The target was the HTH-type transcriptional regulator SarZ, from Pseudomonadota.

Target sequence: MGELFSRRIAPYGVTLPMYRVMAVLMEFPGKSLGELCSMTTVELSTLSRLIGTMENKGLVSRRRQENNARTVEIYLTDEGQTMLAELMPIAKHYEDVATGGMSAAQIKALKKTLSEIFVRLDAIEEEMSEPQQD

Starting nanobody, numbered sequentially rather than by an antibody scheme: QVKLEESGGGLVQAGGSLRLSCAASGRTDDILVMGWFRQTPGKERELVAAIVFRISTTHYADSVKGRFTISRDNAKSTVYLQMNSLKPEDTAVYYCAADVIGSLGYYWGPGTQVTVSS

The predicted pose of the binder on its target:
């Protein structure tokens, strides 16, 4: 799914990670790099390079907070918003094909089940990370 | 909806140049992006270059950056691929593609052969 979608949107000059950041910024505009790292679980250096690439493409802009010049916030540009609006129907189509025409209720139930699975997997990963002493 | 016709392919010596053209007809006001893909036998089509119509931004595969230039004639919904410093590795069938509002996939041209001899 992700590979197919990535290939489908490549002519727009947008990678899947770029698309995901754009989607987050549309929902939650004006996030700092630190906040975006938390929301996406992407390492800071990787995200910083991605934001730099997106800024060079005119998709995002950086603004300093008026009352805290040390904090830099990331916004979609008008061009970034328009690009996302063009790509979202493509993403929706790929989601619809992948879900086989499932109802909104079925999709909601599936997302809930997947969230529970991730929570259980995180708990296992945490156990593996803790030292075991005999 | 959209019909694409390529032209400008052919045989050229390594180091030479060719200019491909792709003319779009039909629902041309609804085109979001046009570009060029290429394919060699036994391989998948690969993106070469594309231009996003609304903002006129362009991008290229790494293998062609600095050698190929995509451009657009706004009046005719025609895109061009200027191919300079051609290499034998550029030998392929080149396909024009267009993405249109509401379409499920790209519209494709029939393809044009480019052959670069050493």

Every structure and outcome here came from computational prediction, and none was measured in an assay.

## Trial 1: A50P

We began in the binder's CDR2, where A50 rested against the target's P11, and put in proline. Predicted affinity for the A50P variant stayed about the same.

Proline kept that contact, although the binder's H59 and Y106 lost hydrogen bonds to the target backbone at G13 and R7, respectively. A compact, nonpolar side chain apparently still fitted. The starting design remained our template, the best design so far.

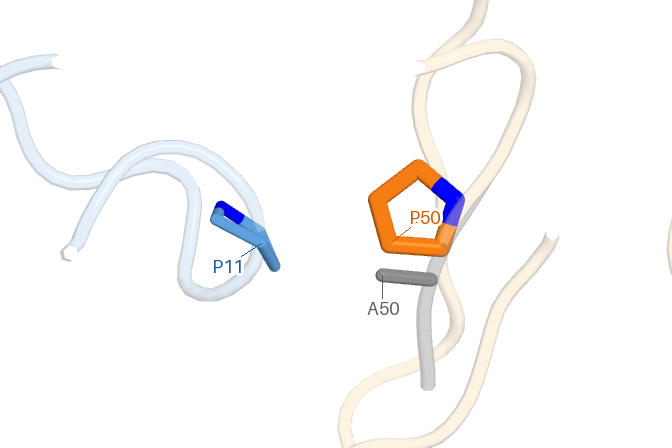
A50P beside target P11, with the old side chain gray, the new one orange and target residues blue. Dashes in these pictures mark polar contacts in a single prediction; the description keeps to bonds found in a majority of the models.

## Trial 2: D99E

In CDR3, D99 formed a salt bridge with the target's R8, and both hydrogen-bonded to and packed against its Y12. With the longer glutamate of D99E in place, predicted binding was weaker than for the template.

Both polar contacts survived, and the binder's I55 gained a contact with target T82, but the packing on Y12 disappeared. The extra methylene probably spoiled a close fit. We kept aspartate.

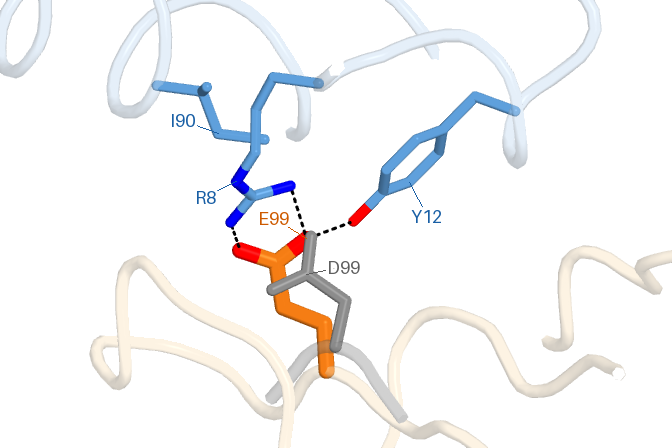
D99E with target R8, Y12 and I90.

## Trial 3: D99I

Next, that same aspartate, the partner of target R8 and Y12, became isoleucine. Versus the template, the D99I variant was probably a far weaker binder.

The prediction offered no reliable complex to inspect. Isoleucine's side chain can form neither a salt bridge nor a hydrogen bond, which likely explained the loss. D99 stayed.

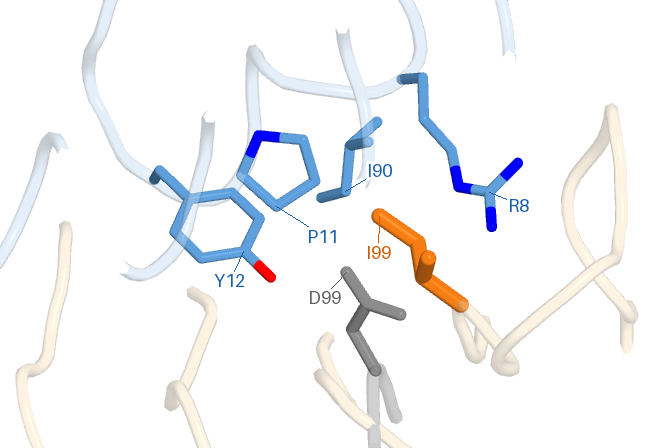
D99I with target R8, P11, Y12 and I90.

## Trial 4: V33L

In CDR1, V33 lay against the target's P11 and Y12. Changing it to leucine, V33L, appeared to improve binding in the model.

Leucine touched the same two rings, while the contacts around it shifted. The binder's I55 gained packing on target T82 and M83. Its L32 left target Y12, and its L47 and H59 lost their contacts with target A10. The larger hydrophobic side chain may have filled the space better and reseated the binder. This variant became the template.

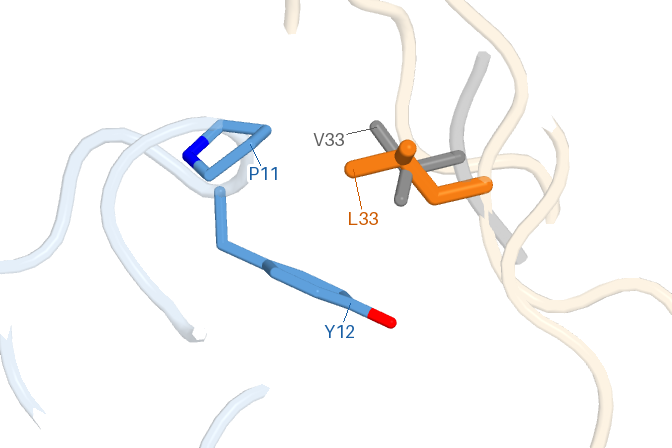
V33L with target P11 and Y12.

## Trial 5: I55N

The binder's I55, in CDR2, now packed against target E79, T82 and M83. When it became asparagine, the predicted engagement with the target was impaired.

Asparagine hydrogen-bonded to E79, and the neighboring binder residue R54 formed a salt bridge there too, but the packing at position 55 was gone. The new polar contacts, which must compete with water, apparently could not replace a nonpolar surface lying on this helix. We retained I55.

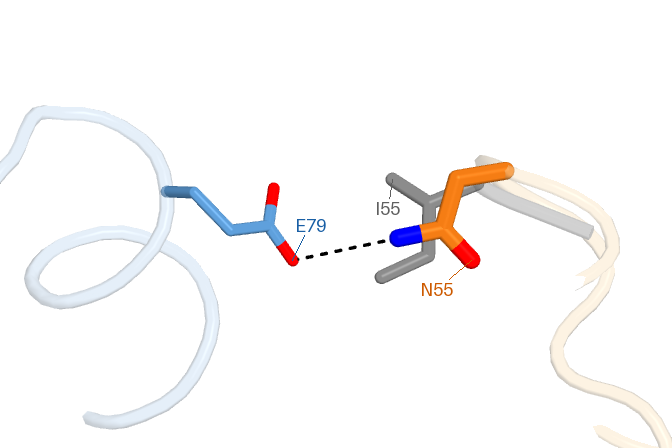
I55N with target E79, the old binder superimposed on the new pose.

## Trial 6: L32I

Back in CDR1, L32 leaned on the target's E86, and we swapped it for its isomer, isoleucine. The computed verdict on L32I was a neutral change.

Isoleucine only grazed target Y12 and E86. Close packing on E86 therefore seemed to contribute little, and the template was unchanged.

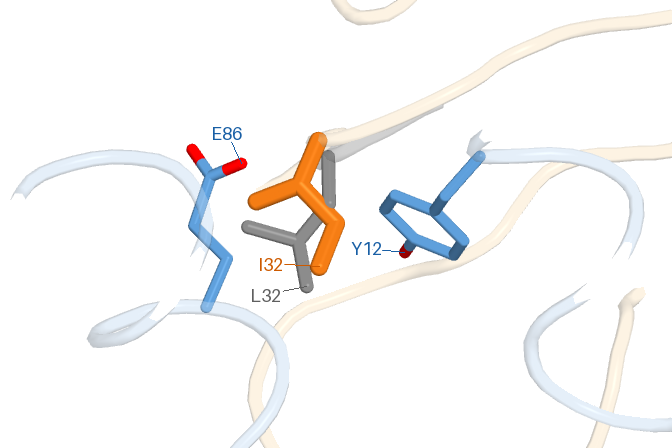
L32I with target Y12 and E86.

## Trial 7: L32F

The same leucine, resting on target E86, was then replaced by phenylalanine. Predicted affinity for the L32F variant went down.

The ring packed on both Y12 and E86 of the target, so the contacts alone did not explain the decline. Perhaps a rigid aromatic was harder to accommodate than either aliphatic isomer. L32 stayed.

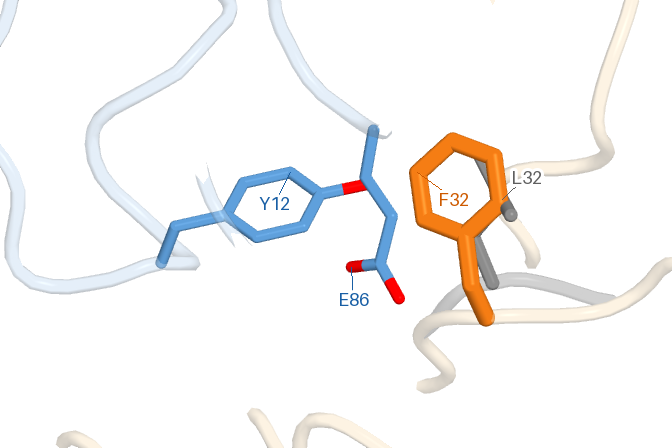
L32F with target Y12 and E86.

## Trial 8: A50W

We returned to the binder's A50, still against target P11, and substituted tryptophan. With A50W in place, predicted binding was far weaker than for the template.

No convincing bound arrangement emerged. Since alanine and proline had both fitted, the likely problem was size, with the indole crowding P11 and its neighbors. We kept alanine.

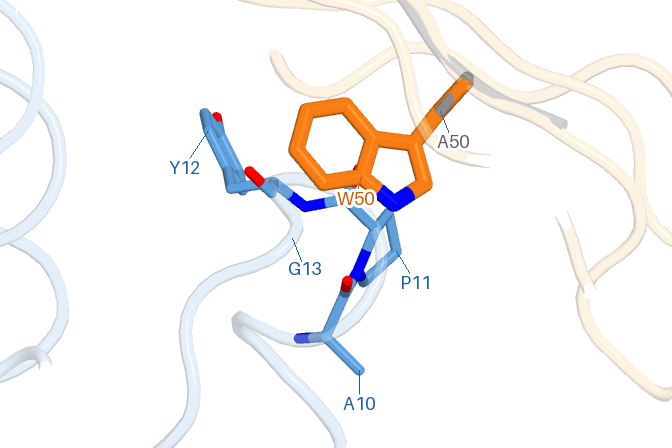
A50W with target A10, P11, Y12 and G13, the variant overlaid on the earlier design's pose.

## Trial 9: Y106D

In CDR3, Y106 packed along the target's R8 and hydrogen-bonded to both its backbone and its side chain. We changed it to aspartate. Compared with the template, Y106D was expected to be a much weaker binder.

Again, the model could not place the binder with confidence. An acid might seem a natural partner for arginine, but aspartate probably lacked the reach and broad surface of tyrosine. Y106 remained.

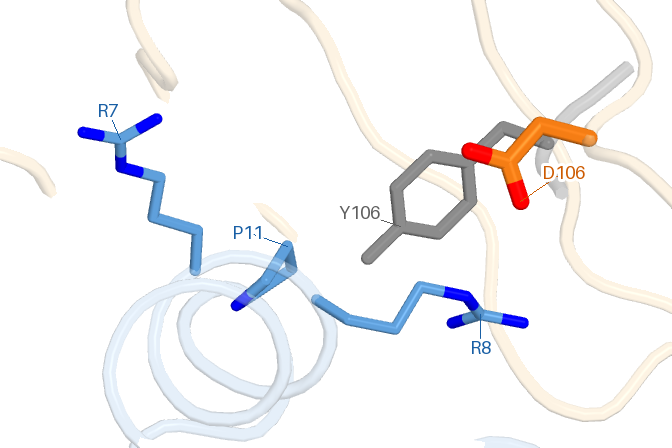
Y106D with target R7, R8 and P11, the variant overlaid on the earlier design's pose.

## Trial 10: R54S

R54 in CDR2 packed on target T82, though in this template it no longer had its original salt bridge with target E86. Shortening it to serine, R54S, appeared to strengthen predicted binding.

Serine hydrogen-bonded to E86. Elsewhere, the binder's D99 regained packing on target Y12, and its Y106 on target P11. A small polar residue may have let the whole interface settle more closely than the long, flexible arginine had. R54S joined V33L in the template.

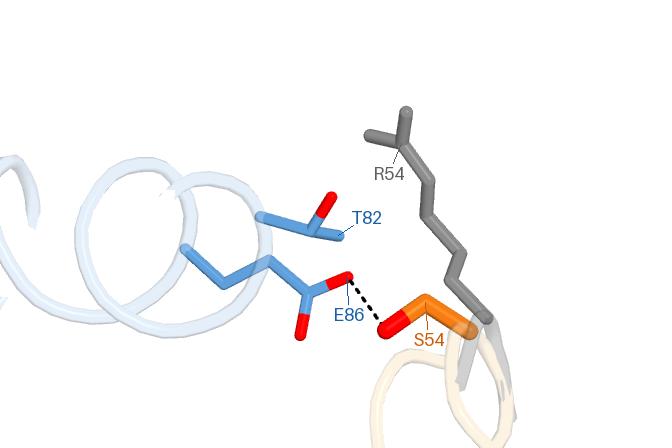
R54S with target T82 and E86.

## Trial 11: L33S

Serine was next tried in place of the binder's L33, which covered target P11 and Y12. With L33S, engagement with the target was predicted to be severely impaired.

Serine still touched Y12 and even hydrogen-bonded to it, and the binder's L47 regained contact with target A10. However, both position 33 and the binder's H59 lost their packing on P11. The order of leucine, then valine, then serine suggested that hydrophobic bulk mattered here. We kept L33.

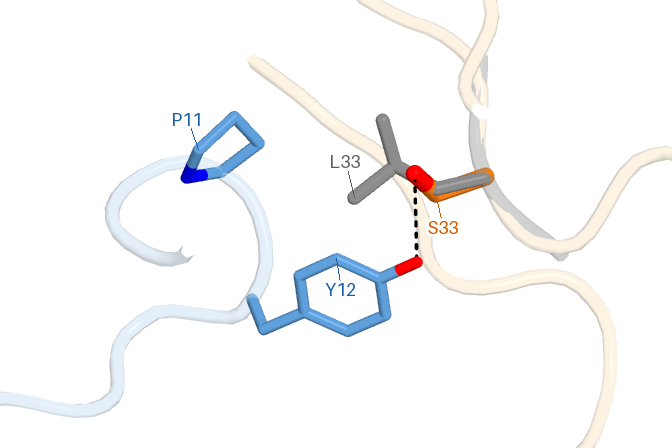
L33S with target P11 and Y12.

## Trial 12: T57S

The binder's T57, in CDR2, only brushed the target's K57 and M83. Removing its methyl group, T57S, amounted to a neutral change in the prediction.

Serine retained just a faint contact with M83. Threonine had presumably offered little to lose, and the template stood.

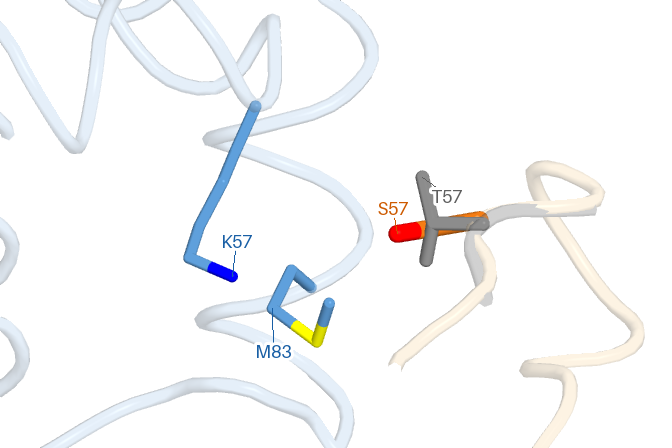
Binder edit T57S with target K57 and M83.

## Trial 13: G105R

In CDR3, G105 made only glancing contact with target R8, and we replaced it with arginine. Predicted affinity for the G105R variant was essentially unchanged.

The arginine likewise hardly met R8, while the binder's Y106 recovered a hydrogen bond to that residue. Such slight contact may explain why added bulk and a like charge were tolerated. The edit was not carried forward.

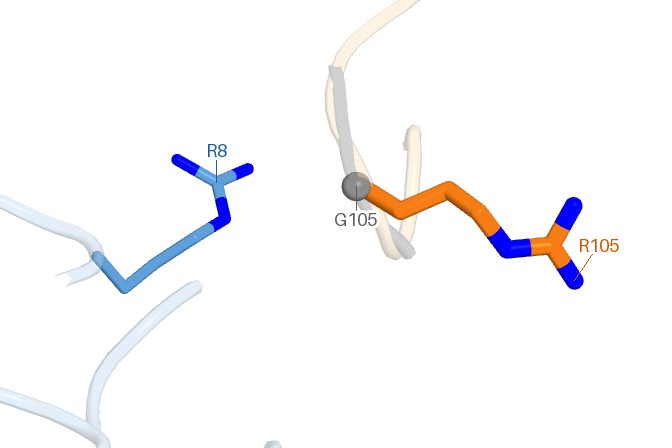
G105R with target R8.

## Trial 14: T57L

We revisited the binder's T57, with its light touch on target K57 and M83, this time using leucine. With T57L in place, modelled binding was stronger than for the template.

Leucine packed against the target's K57. Lysine carries a long hydrocarbon stem beneath its charge, and leucine probably reached a surface that threonine and serine were too short to cover. T57L entered the template.

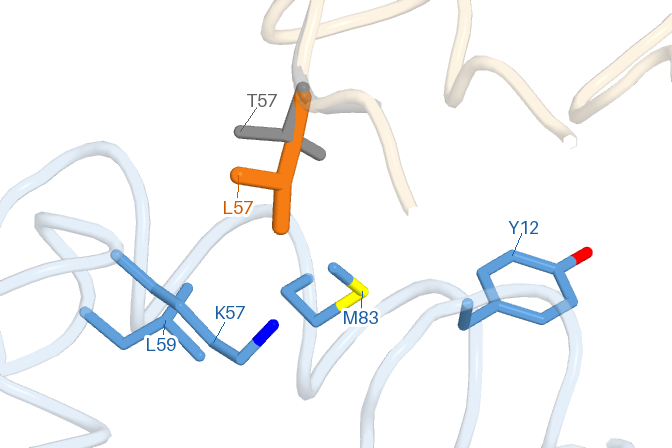
Binder edit T57L with target Y12, K57, L59 and M83.

## Trial 15: L104P

In CDR3, L104 packed against the target's H93, and we exchanged it for proline. Versus the template, L104P was predicted to bind about equally well.

Proline merely skimmed target R8 and H93, while the backbone of the binder's S103 gained a hydrogen bond to R8. The loss and gain may have cancelled, or neither mattered much. We kept leucine.

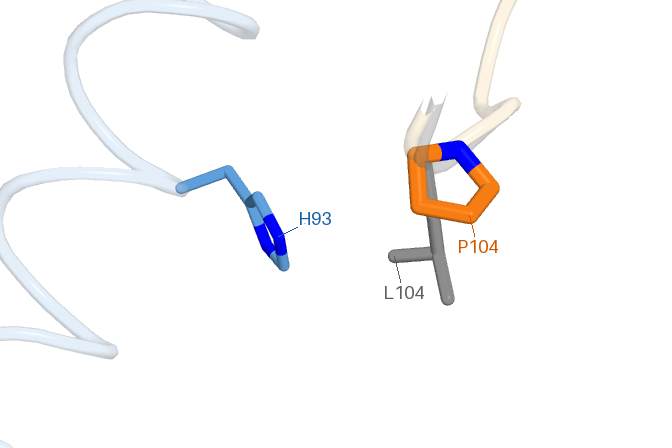
L104P with target H93.

## What the predictions favored

The best design carried V33L, R54S and T57L. It was predicted to bind far better than the starting nanobody, with a confidently modelled interface.

Final sequence: QVKLEESGGGLVQAGGSLRLSCAASGRTDDILLMGWFRQTPGKERELVAAIVFSISLTHYADSVKGRFTISRDNAKSTVYLQMNSLKPEDTAVYYCAADVIGSLGYYWGPGTQVTVSS

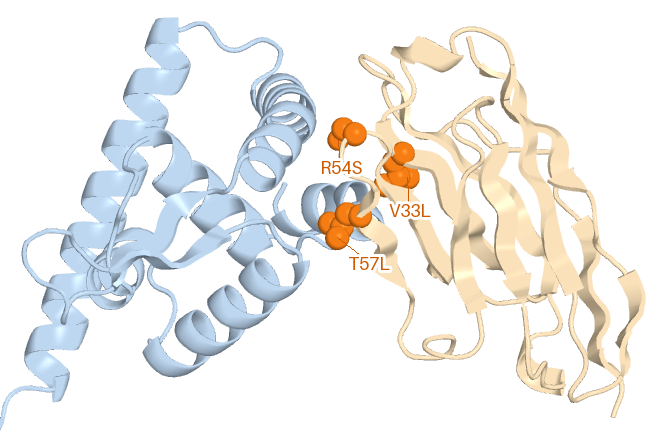
The final complex, with the target pale blue, the binder pale orange and side chains that differ from the start as orange spheres.

The predictions favored nonpolar cover over the target's P11 and Y12, with leucine at binder position 33 and a compact residue at 50, supported by the untested binder residues L47, V52 and H59. At target R8, they favored aspartate at binder position 99, which also bonded to Y12, and tyrosine at 106.

In CDR2, they preferred serine at 54 to meet target E86, isoleucine at 55 against target E79, T82 and M83, and leucine at 57 against target K57. Binder positions 104 and 105 tolerated the changes tried, and 32 accepted either leucine or isoleucine.

The predictions argued against large aromatics at binder positions 32 and 50, against lengthening or removing the acid at 99, and against trading the packing at 33, 55 or 106 for a small polar side chain, even where it made a new hydrogen bond.